User: The target is the ribosomal processing cysteine protease Prp from Acholeplasmataceae, possibly just one domain of it. The binder is a nanobody, and both chains are numbered sequentially, without an antibody scheme.

Target: MITVKFTYENKEIKKISVSGHSLYNKEGLDIVCSSVSTAVIYSIRLLEANNEKFSYTEDKEKPEITILVKESSSHTKIVLDNLKVLLEDLSKDYPKNIKIKEALK

Starting binder: QVQLQESGGGLVQAGGSLRLSCAASGSLSNVLFLGWYRQAPGKLRELVAAIFRSGDTQYADSVKGRFTISRDNAKNTVYLQMNSLKAEDTAVYYCNAALYRGSGTVDYWGQGTQVTVSS

Structure prediction before any mutation:
């Protein structure tokens, strides 16, 4: 089970947490896990390429990857809103593998 | 454009129940969340309950276990079932829709409906 949590500030994405044992499970090369990981990595690379103000952390013991927006921009919003839609679409196709959680700050 | 119309407010005894309805006109296809806020005299408007596009929900701690938010997509309507009402729940209740639009999020608000809980 992969859990994706969106936290909003001023009704924009402030934080994305992706967690779950299957996030780092290499035994079956889970296509769902690979799809989520690729989407997150690609989003981070887009943010880096445009020198956006964000951070990301990785905790392999939970395991968990976190993206934190430091300064909002139109590029950051476009990238993360599209990541959200993609992960929501994956959740609909794989409801037993991906759970979406959301919170307003 | 979206327009929101609340109904179902009124006077109720403590321990009683009310169901608020919020009918939306216009498309909610780009919604981030639908929610209920409340504002008591002299206080800031606070979130009571939200239902997100994903179907996930959030509640203020003060209403958890007593209030339930739900949505009927066919009727384009969001509901707040309020049970075990307390005097502290007395407020004007506002329906809110937050939608993605362009590079930002746009809020739409209803006019509000008064809920008064008597002891």
């Amino acid at each position: 089970m992969i859990t994706v949590k969106f936290t909003y500030e001023n009704k924009e994405i402030k934080k994305i947490s992706v967690s779950g044992h299957s996030l780092y499970n290499k035994e079956g090369l889970d296509i769902v896990c690979s799809s989520v990981s690729t989407a997150v990595i690609y989003s981070i690379r887009l943010l880096e390429a445009n020198n956006e103000k964000f951070s990301y952390t990785e905790d392999k013991e939970k395991p968990e990857i976190t993206i934190l927006v430091k300064e909002s921009s139109s590029h950051t919003k476009i990238v993360l809103d599209n990541l959200k839609v993609l992960l929501e679409d994956l959740s609909k196709d794989y409801p037993k593998n991906i759970k979406i959680k959301e919170a307003l700050k | 454009q979206v327009q929101l119309q609340e109904s179902g407010g009124g006077l109720v005894q403590a321990g009683g129940s009310l169901r608020l309805s919020c009918a939306a006109s216009g498309s909610l296809s780009n919604v981030l969340f639908l929610g209920w806020y409340r504002q008591a005299p002299g206080k800031l408007r606070e979130l009571v309950a939200a239902i997100f596009r994903s179907g996930d929900t959030q509640y203020a701690d003060s209403v958890k276990g007593r209030f339930t938010i739900s949505r009927d997509n066919a009727k384009n309507t969001v509901y707040l079932q309020m049970n075990s009402l307390k005097a502290e729940d007395t407020a004007v209740y506002y329906c809110n829709a937050a939608l993605y639009r362009g590079s930002g999020t746009v809020d739409y608000w209803g006019q509000g409906t008064q809920v008064t809980v008597s002891s």

Where is the site?

Expert: It spans the target's helical residues I78, D81, K84, V85 and E88, strand residues Y8 and I100 through L104, and loop residue K11. All structures and binding effects here are computed from modelled interfaces, not measured.

User: The first mutant makes two changes in the binder's CDR2, R53A and Q58G. R53 forms a salt bridge with target E88 but lies near target K84 and K92. Q58 rests against target L104 and hydrogen-bonds to its backbone. Is the pair favourable or unfavourable?

Expert: Favourable, by prediction, so this becomes the working design. A53 only grazes target E88 and E102, and G58 hardly reaches target L104. Binder S54 gains a backbone hydrogen bond to target E102. Relieving repulsion from the lysines may outweigh the lost salt bridge, though neither change is tested alone.

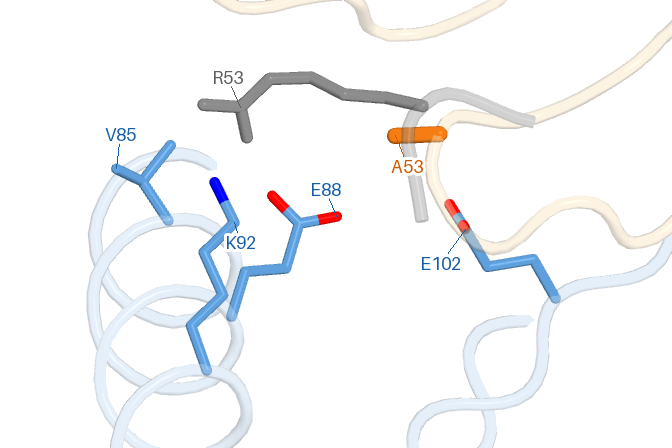
R53A near target V85, E88, K92 and E102, with the old side chain gray, the new one orange and target residues blue. Dashes in these pictures mark polar contacts in a single prediction; some don't hold up in repeat predictions, and the text doesn't count them.

User: In CDR3, Y100 lies against target D81, K84 and V85, while T105 brushes target K77 and D81. Do Y100R and T105V impair binding?

Expert: Yes, predicted binding is impaired. R100 pairs with target E88 but approaches target K84, and V105 has no stable contact. Trading ring packing for mixed charge interactions may be the cost.

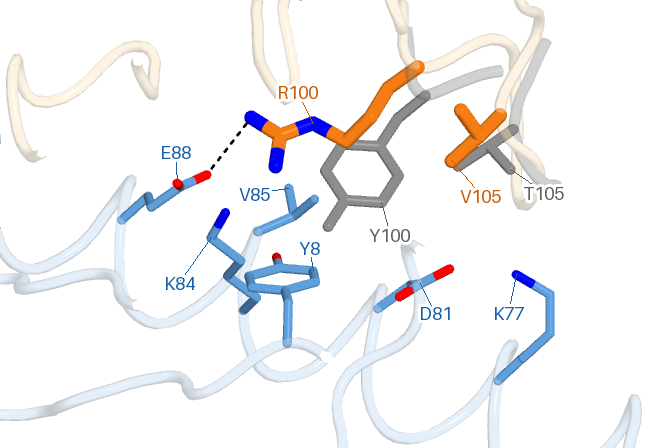
Y100R and T105V near target Y8, K77, D81, K84, V85 and E88.

User: CDR2's F52 nestles against target Y8, E102, A103 and L104, while A53 grazes target E88 and E102. Would F52A with A53L bind any differently?

Expert: Yes, far more weakly in the prediction. No reliable pose emerges, so new contacts are unknown. Alanine probably cannot fill the space the ring leaves.

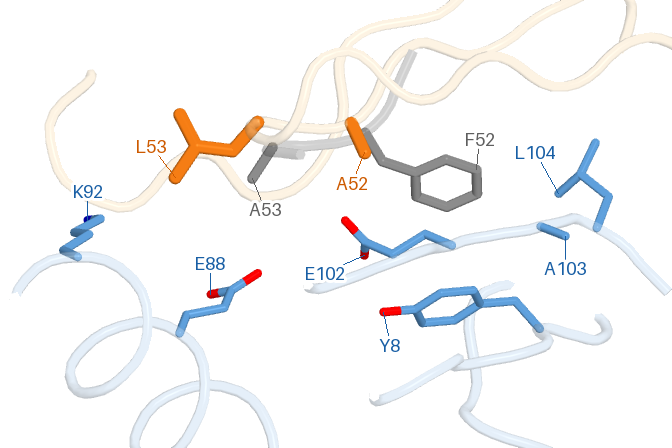
F52A and A53L laid onto the earlier pose, near target Y8, E88, E102, A103 and L104.

User: Y100Q with T105V again replaces the ring against the target helix and the threonine brushing target K77 and D81. Is binding preserved?

Expert: Yes, predicted binding is essentially preserved, and the working design stays. Q100 skims target D81 and K84, V105 skims target K11, and binder A98 settles against that lysine. The ring seems replaceable here, unless valine offsets its loss.

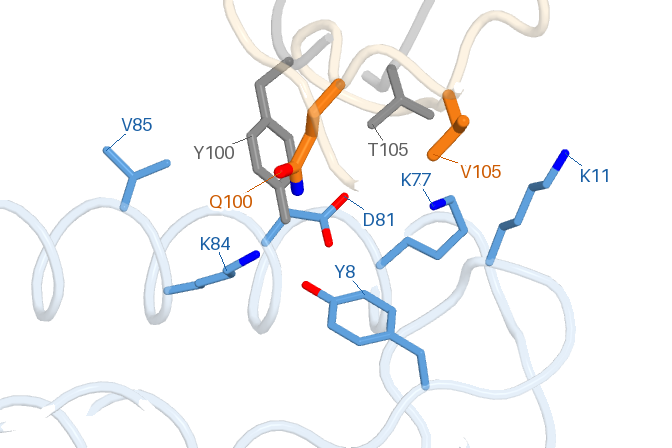
Y100Q and T105V near target Y8, K11, K77, D81, K84 and V85.

User: CDR1's F33 leans on target K11, and CDR3's S103 has no lasting contact. Would you keep or drop F33L with S103G?

Expert: Keep it; predicted binding improves, and both changes join the working design. L33 still meets target K11, now joined by binder A98, while G103 stays clear. Leucine may fit better around the lysine, or glycine may let CDR3 settle.

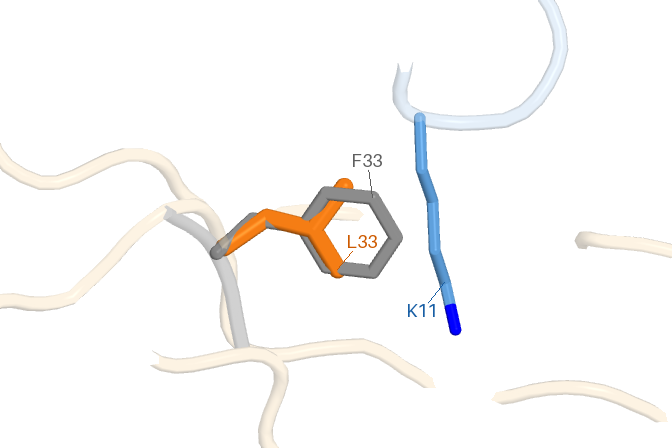
F33L beside target K11.

User: CDR2's S54 touches target I100 and E102, hydrogen-bonding to the latter through both backbone and side chain. T105 now hydrogen-bonds to target K77. True or false: S54G with T105M would outperform the working design.

Expert: False, it is predicted to underperform badly. G54 loses its hold, M105 lies against target K11, and binder D56 comes close to the like-charged target E102. The lost hydrogen bonds at both positions probably contribute.

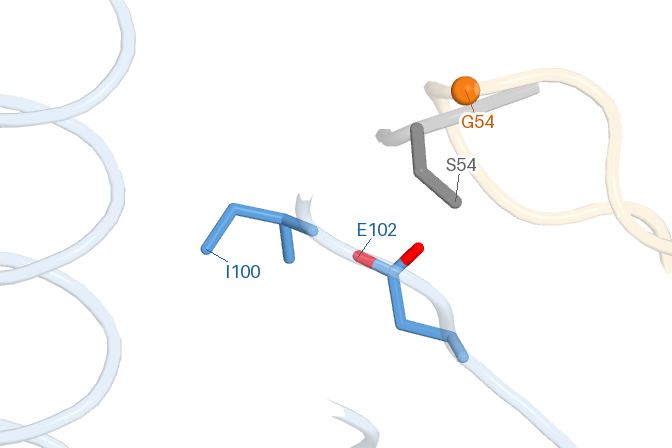
S54G beside target I100 and E102.

User: L33 rests on target K11, and G58 hardly reaches target L104. Is L33Y with G58Q favourable or unfavourable?

Expert: Strongly unfavourable, by prediction. Y33 hydrogen-bonds to target K11 and reaches target L104, while Q58 regains its bond to that leucine's backbone. However, binder framework residue Y37 loses its packing and hydrogen bond with target K11. The larger side chains may displace better interactions.

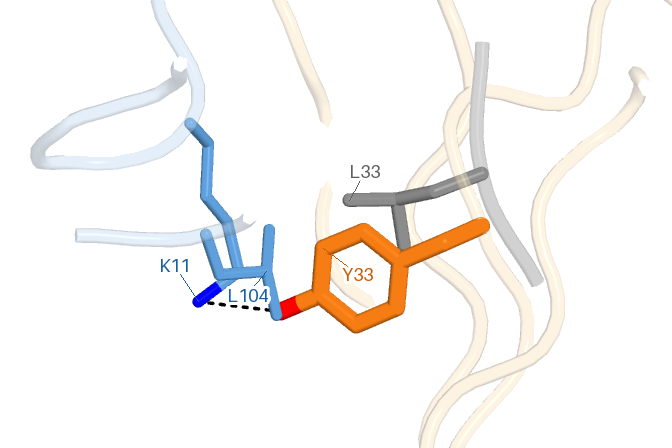
L33Y beside target K11 and L104.

User: G58D and Y100Q replace the glycine near target L104 and the ring on target D81, K84 and V85. Do they impair binding?

Expert: Yes, modelled binding is impaired. D58 touches target L104 and bonds to its backbone, and Q100 hydrogen-bonds to target K84. Since an earlier mutant tolerates Y100Q, placing a charge beside leucine is a plausible cost, though unproven.

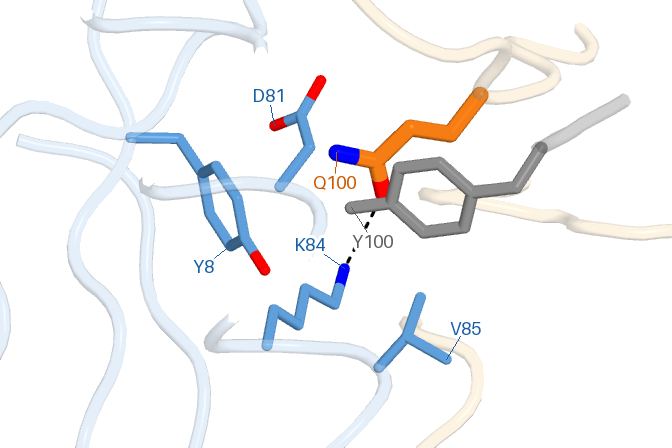
Y100Q near target Y8, D81, K84 and V85.

User: CDR1's N30 has no stable contact, while CDR2's D56 touches target E102 and hydrogen-bonds to its backbone. Would N30G with D56S bind any differently?

Expert: Yes, it is expected to bind much more weakly. S56 keeps those contacts, but binder S54 loses its packing and backbone bond with target E102, and binder A98 leaves target K11. Either change might alter loop shape.

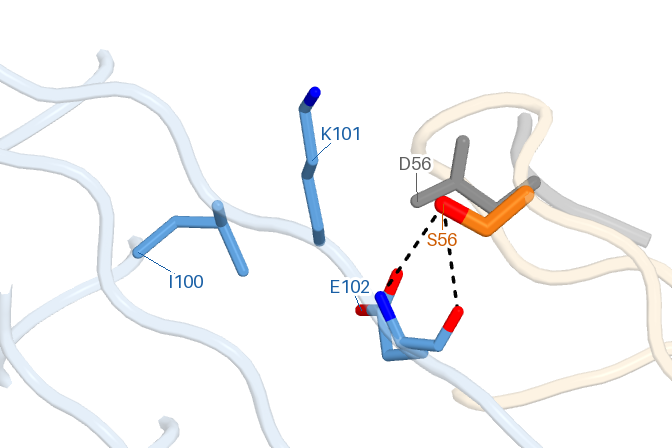
D56S beside target I100, K101 and E102.

User: Take N30G again, at that noncontacting position, with Y100K replacing the ring on the target helix. Is binding preserved?

Expert: No, predicted binding is sharply reduced. K100 merely brushes target E88, and binder S54 loses the same contacts with target E102. That loss in both N30G mutants hints at an indirect role for N30, although the missing ring may matter too.

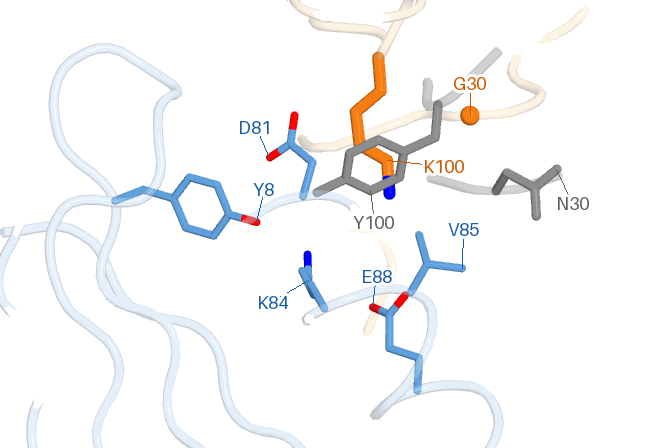
Y100K and N30G, with target Y8, D81, K84, V85 and E88.

User: F52 sits against target Y8 and E102 through L104, and CDR3's N96 hydrogen-bonds to target K11. Keep or drop F52L with N96E?

Expert: Drop it; predicted binding suffers greatly. Without a dependable pose, there is no evidence that E96 pairs with target K11. Leucine may be a poor substitute for a flat ring, but the glutamate could also be responsible.

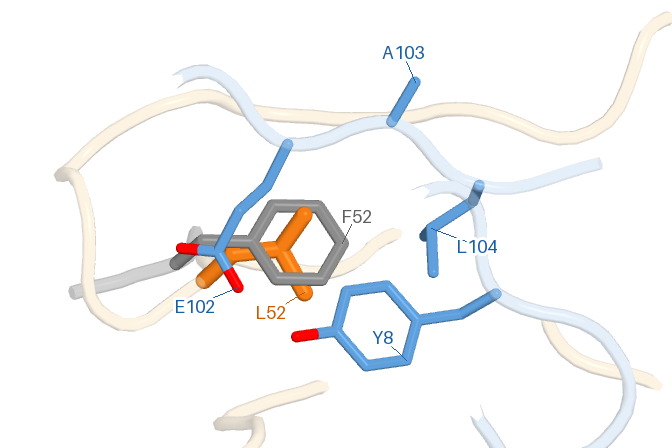
F52L near target Y8, E102, A103 and L104.

User: CDR2's Y59 grazes target L104, and T105 hydrogen-bonds to target K77. True or false: Y59L with T105D would beat the working design.

Expert: False, it is predicted to fall far behind. L59 makes no lasting contact. D105 forms a salt bridge with target K77 but sits near target D81, and binder Y100 loses its packing on target K84. Repulsion may cancel the bridge's benefit, and Y59 may help support CDR2.

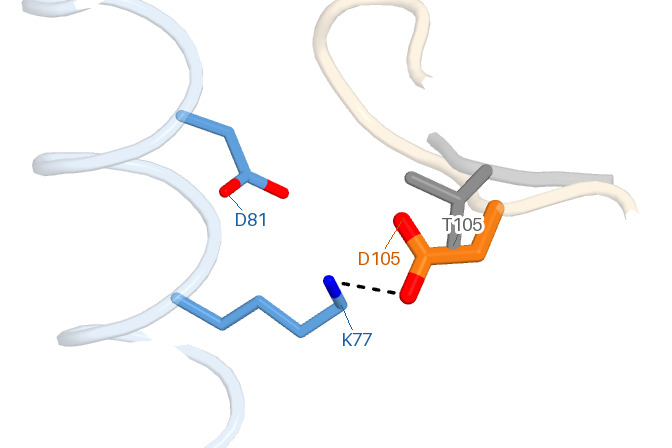
T105D beside target K77 and D81.

User: S54T and Y100K replace the serine on target I100 and E102 and the tyrosine on the target helix. Favourable or unfavourable?

Expert: Very unfavourable in the prediction. T54 retains packing and one hydrogen bond with target E102, but loses the backbone bond and the contact with target I100. K100 only skims target E88. Threonine's extra methyl may fit poorly, compounding the lost ring packing.

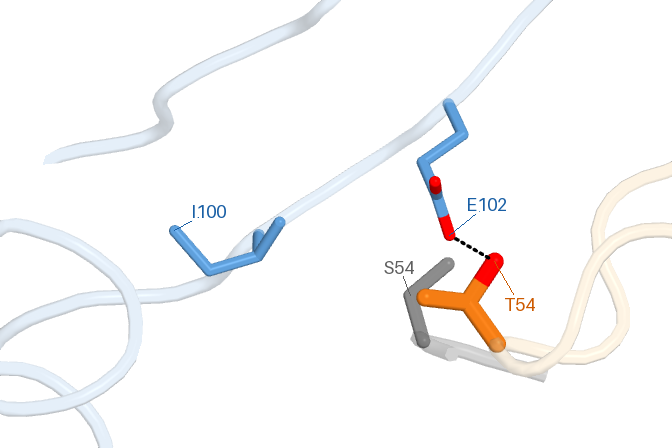
S54T beside target I100 and E102.

User: F52 covers target Y8 and E102 through L104, whereas G58 scarcely meets target L104. Do F52V and G58T impair binding?

Expert: Yes, predicted binding is severely impaired, and the pose is too uncertain to read. Every mutant lacking F52 behaves this way, suggesting that its ring is an anchor, although each carries a second change.

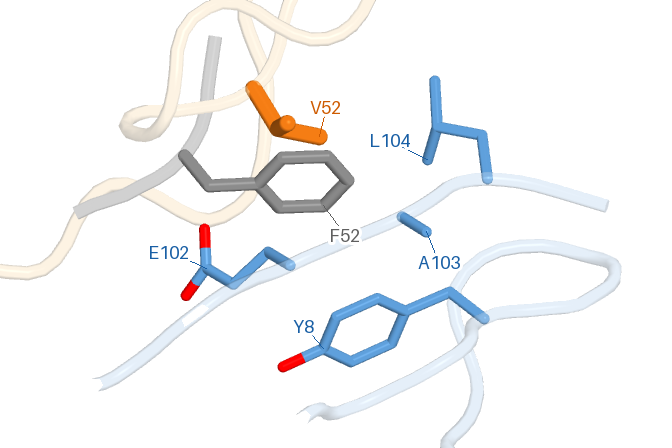
F52V near target Y8, E102, A103 and L104.

User: S54 hydrogen-bonds to target E102, and CDR3's A98 rests on target K11. Would S54N with A98D bind any differently?

Expert: Yes, far more weakly, as modelled. N54 bonds to the backbone of target I100 instead. D98 hardly touches target K11, and binder L33 loses its packing there. An opposite charge evidently does not guarantee a salt bridge; this lysine's long hydrocarbon stem may prefer nonpolar neighbours.

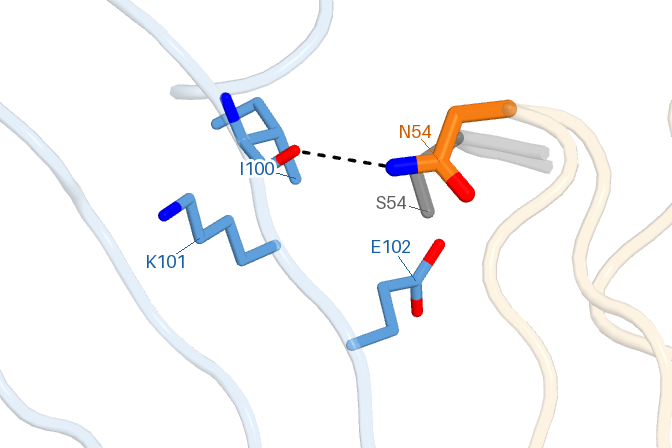
S54N beside target I100, K101 and E102.

User: A53 grazes target E88 and E102, and Y100 lies on target D81, K84 and V85. Is binding preserved with A53Q and Y100N?

Expert: No, computed binding drops steeply. Q53 just brushes target E102, N100 just brushes target D81, and binder S54 loses its packing on target E102. Neither amide gains a hydrogen bond, so probably nothing repays the lost packing.

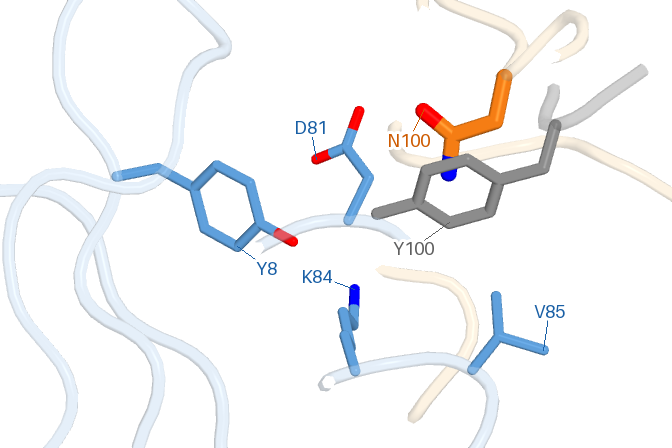
Y100N near target Y8, D81, K84 and V85.

User: A53Y and S54D replace the alanine near target E88 and the serine bonded to target E102. Keep or drop?

Expert: Drop it; expected binding suffers heavily, and no trustworthy pose forms. A bulky ring may crowd the loop, while aspartate could repel the glutamate that serine engages.

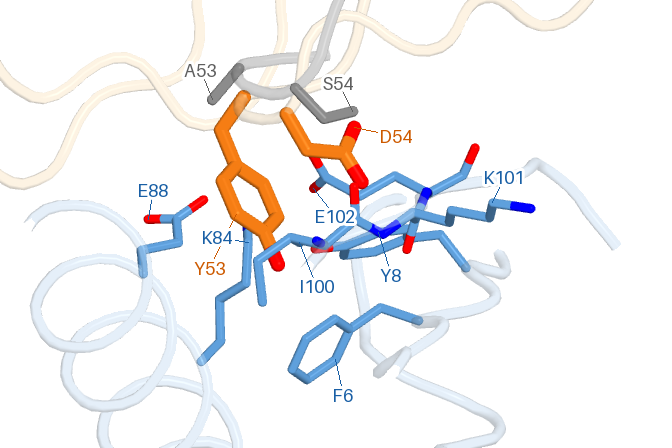
A53Y and S54D laid onto the earlier pose, near target Y8, K84, E88, I100 and E102.

User: G58 hardly reaches target L104, and Y100 contacts target D81, K84 and V85. True or false: G58F with Y100F would outperform the working design.

Expert: False, it is predicted to underperform. F58 presses on target L104, but binder framework residues L47 and Y37 lose their packing on target L104 and K11, respectively. F100 keeps target D81 and V85 but loses K84. Bulk at position 58 may displace the framework, and the tyrosine hydroxyl may help.

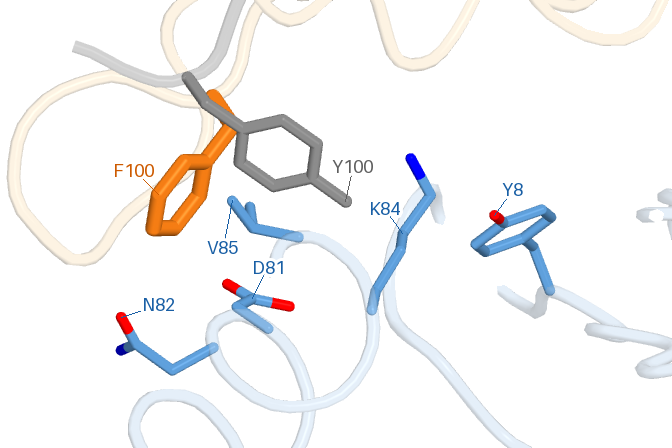
Y100F near target Y8, D81, N82, K84 and V85.

User: A53 lightly touches target E88 and E102, and T105 hydrogen-bonds to target K77. Is A53N with T105V favourable or unfavourable?

Expert: Favourable, by prediction, and both enter the working design. N53 hydrogen-bonds to target E88 and, through its backbone, to target E102. V105 gives up the bond to target K77 and only grazes target D81. Asparagine plausibly helps by engaging the glutamate without arginine's positive charge, though its effect is not isolated.

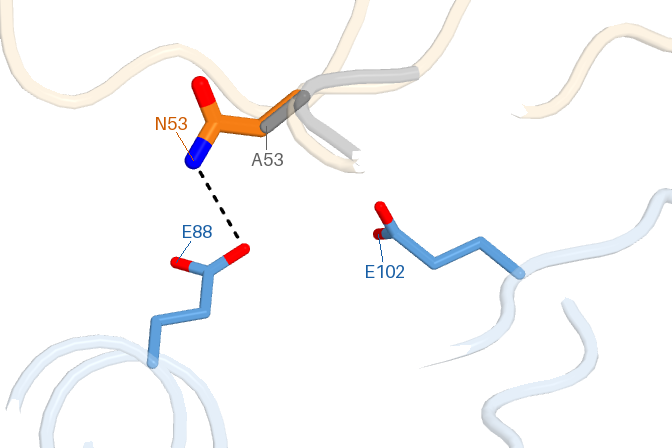
A53N beside target E88 and E102.

User: Which design is best overall?

Expert: The one carrying F33L, R53N, Q58G, S103G and T105V relative to the start. It is predicted to bind far better than the starting binder, with a confidently modelled interface.

Its sequence: QVQLQESGGGLVQAGGSLRLSCAASGSLSNVLLLGWYRQAPGKLRELVAAIFNSGDTGYADSVKGRFTISRDNAKNTVYLQMNSLKAEDTAVYYCNAALYRGGGVVDYWGQGTQVTVSS

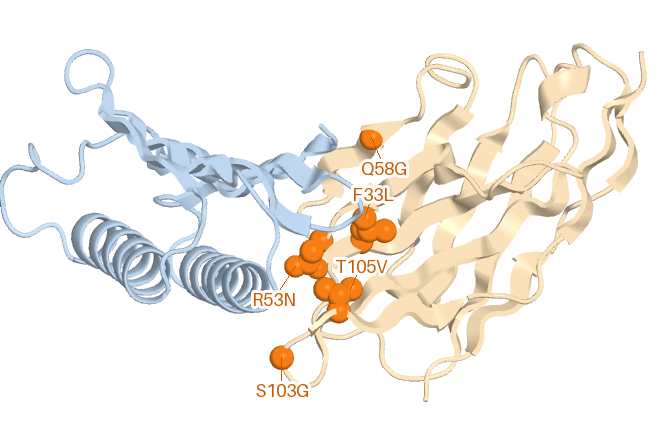
The whole final complex, with the target pale blue, the binder pale orange and side chains differing from the start as orange spheres.

User: What does this target want from a binder?

Expert: Because the changes come in pairs, individual preferences are inferences. In CDR2, the predictions favour aromatic F52 against target Y8 and E102 through L104, small polar S54 and its neighbour D56 bonding to target E102, neutral N53 reaching target E88, and glycine at 58 leaving room for binder L47.

Around target K11, they favour packing from binder L32, L33 and A98, hydrogen bonds from binder Y37 and N96, and a salt bridge from binder D107. Against the target helix, tyrosine is the safest choice at binder position 100, although glutamine is tolerated in one pairing.

They argue against shrinking the binder's F52, replacing S54, enlarging G58, putting glycine at 30, or placing positive charge at 53 or 100. This surface mixes acidic and basic residues, so a charge that gains a partner often also gains a repelling neighbour.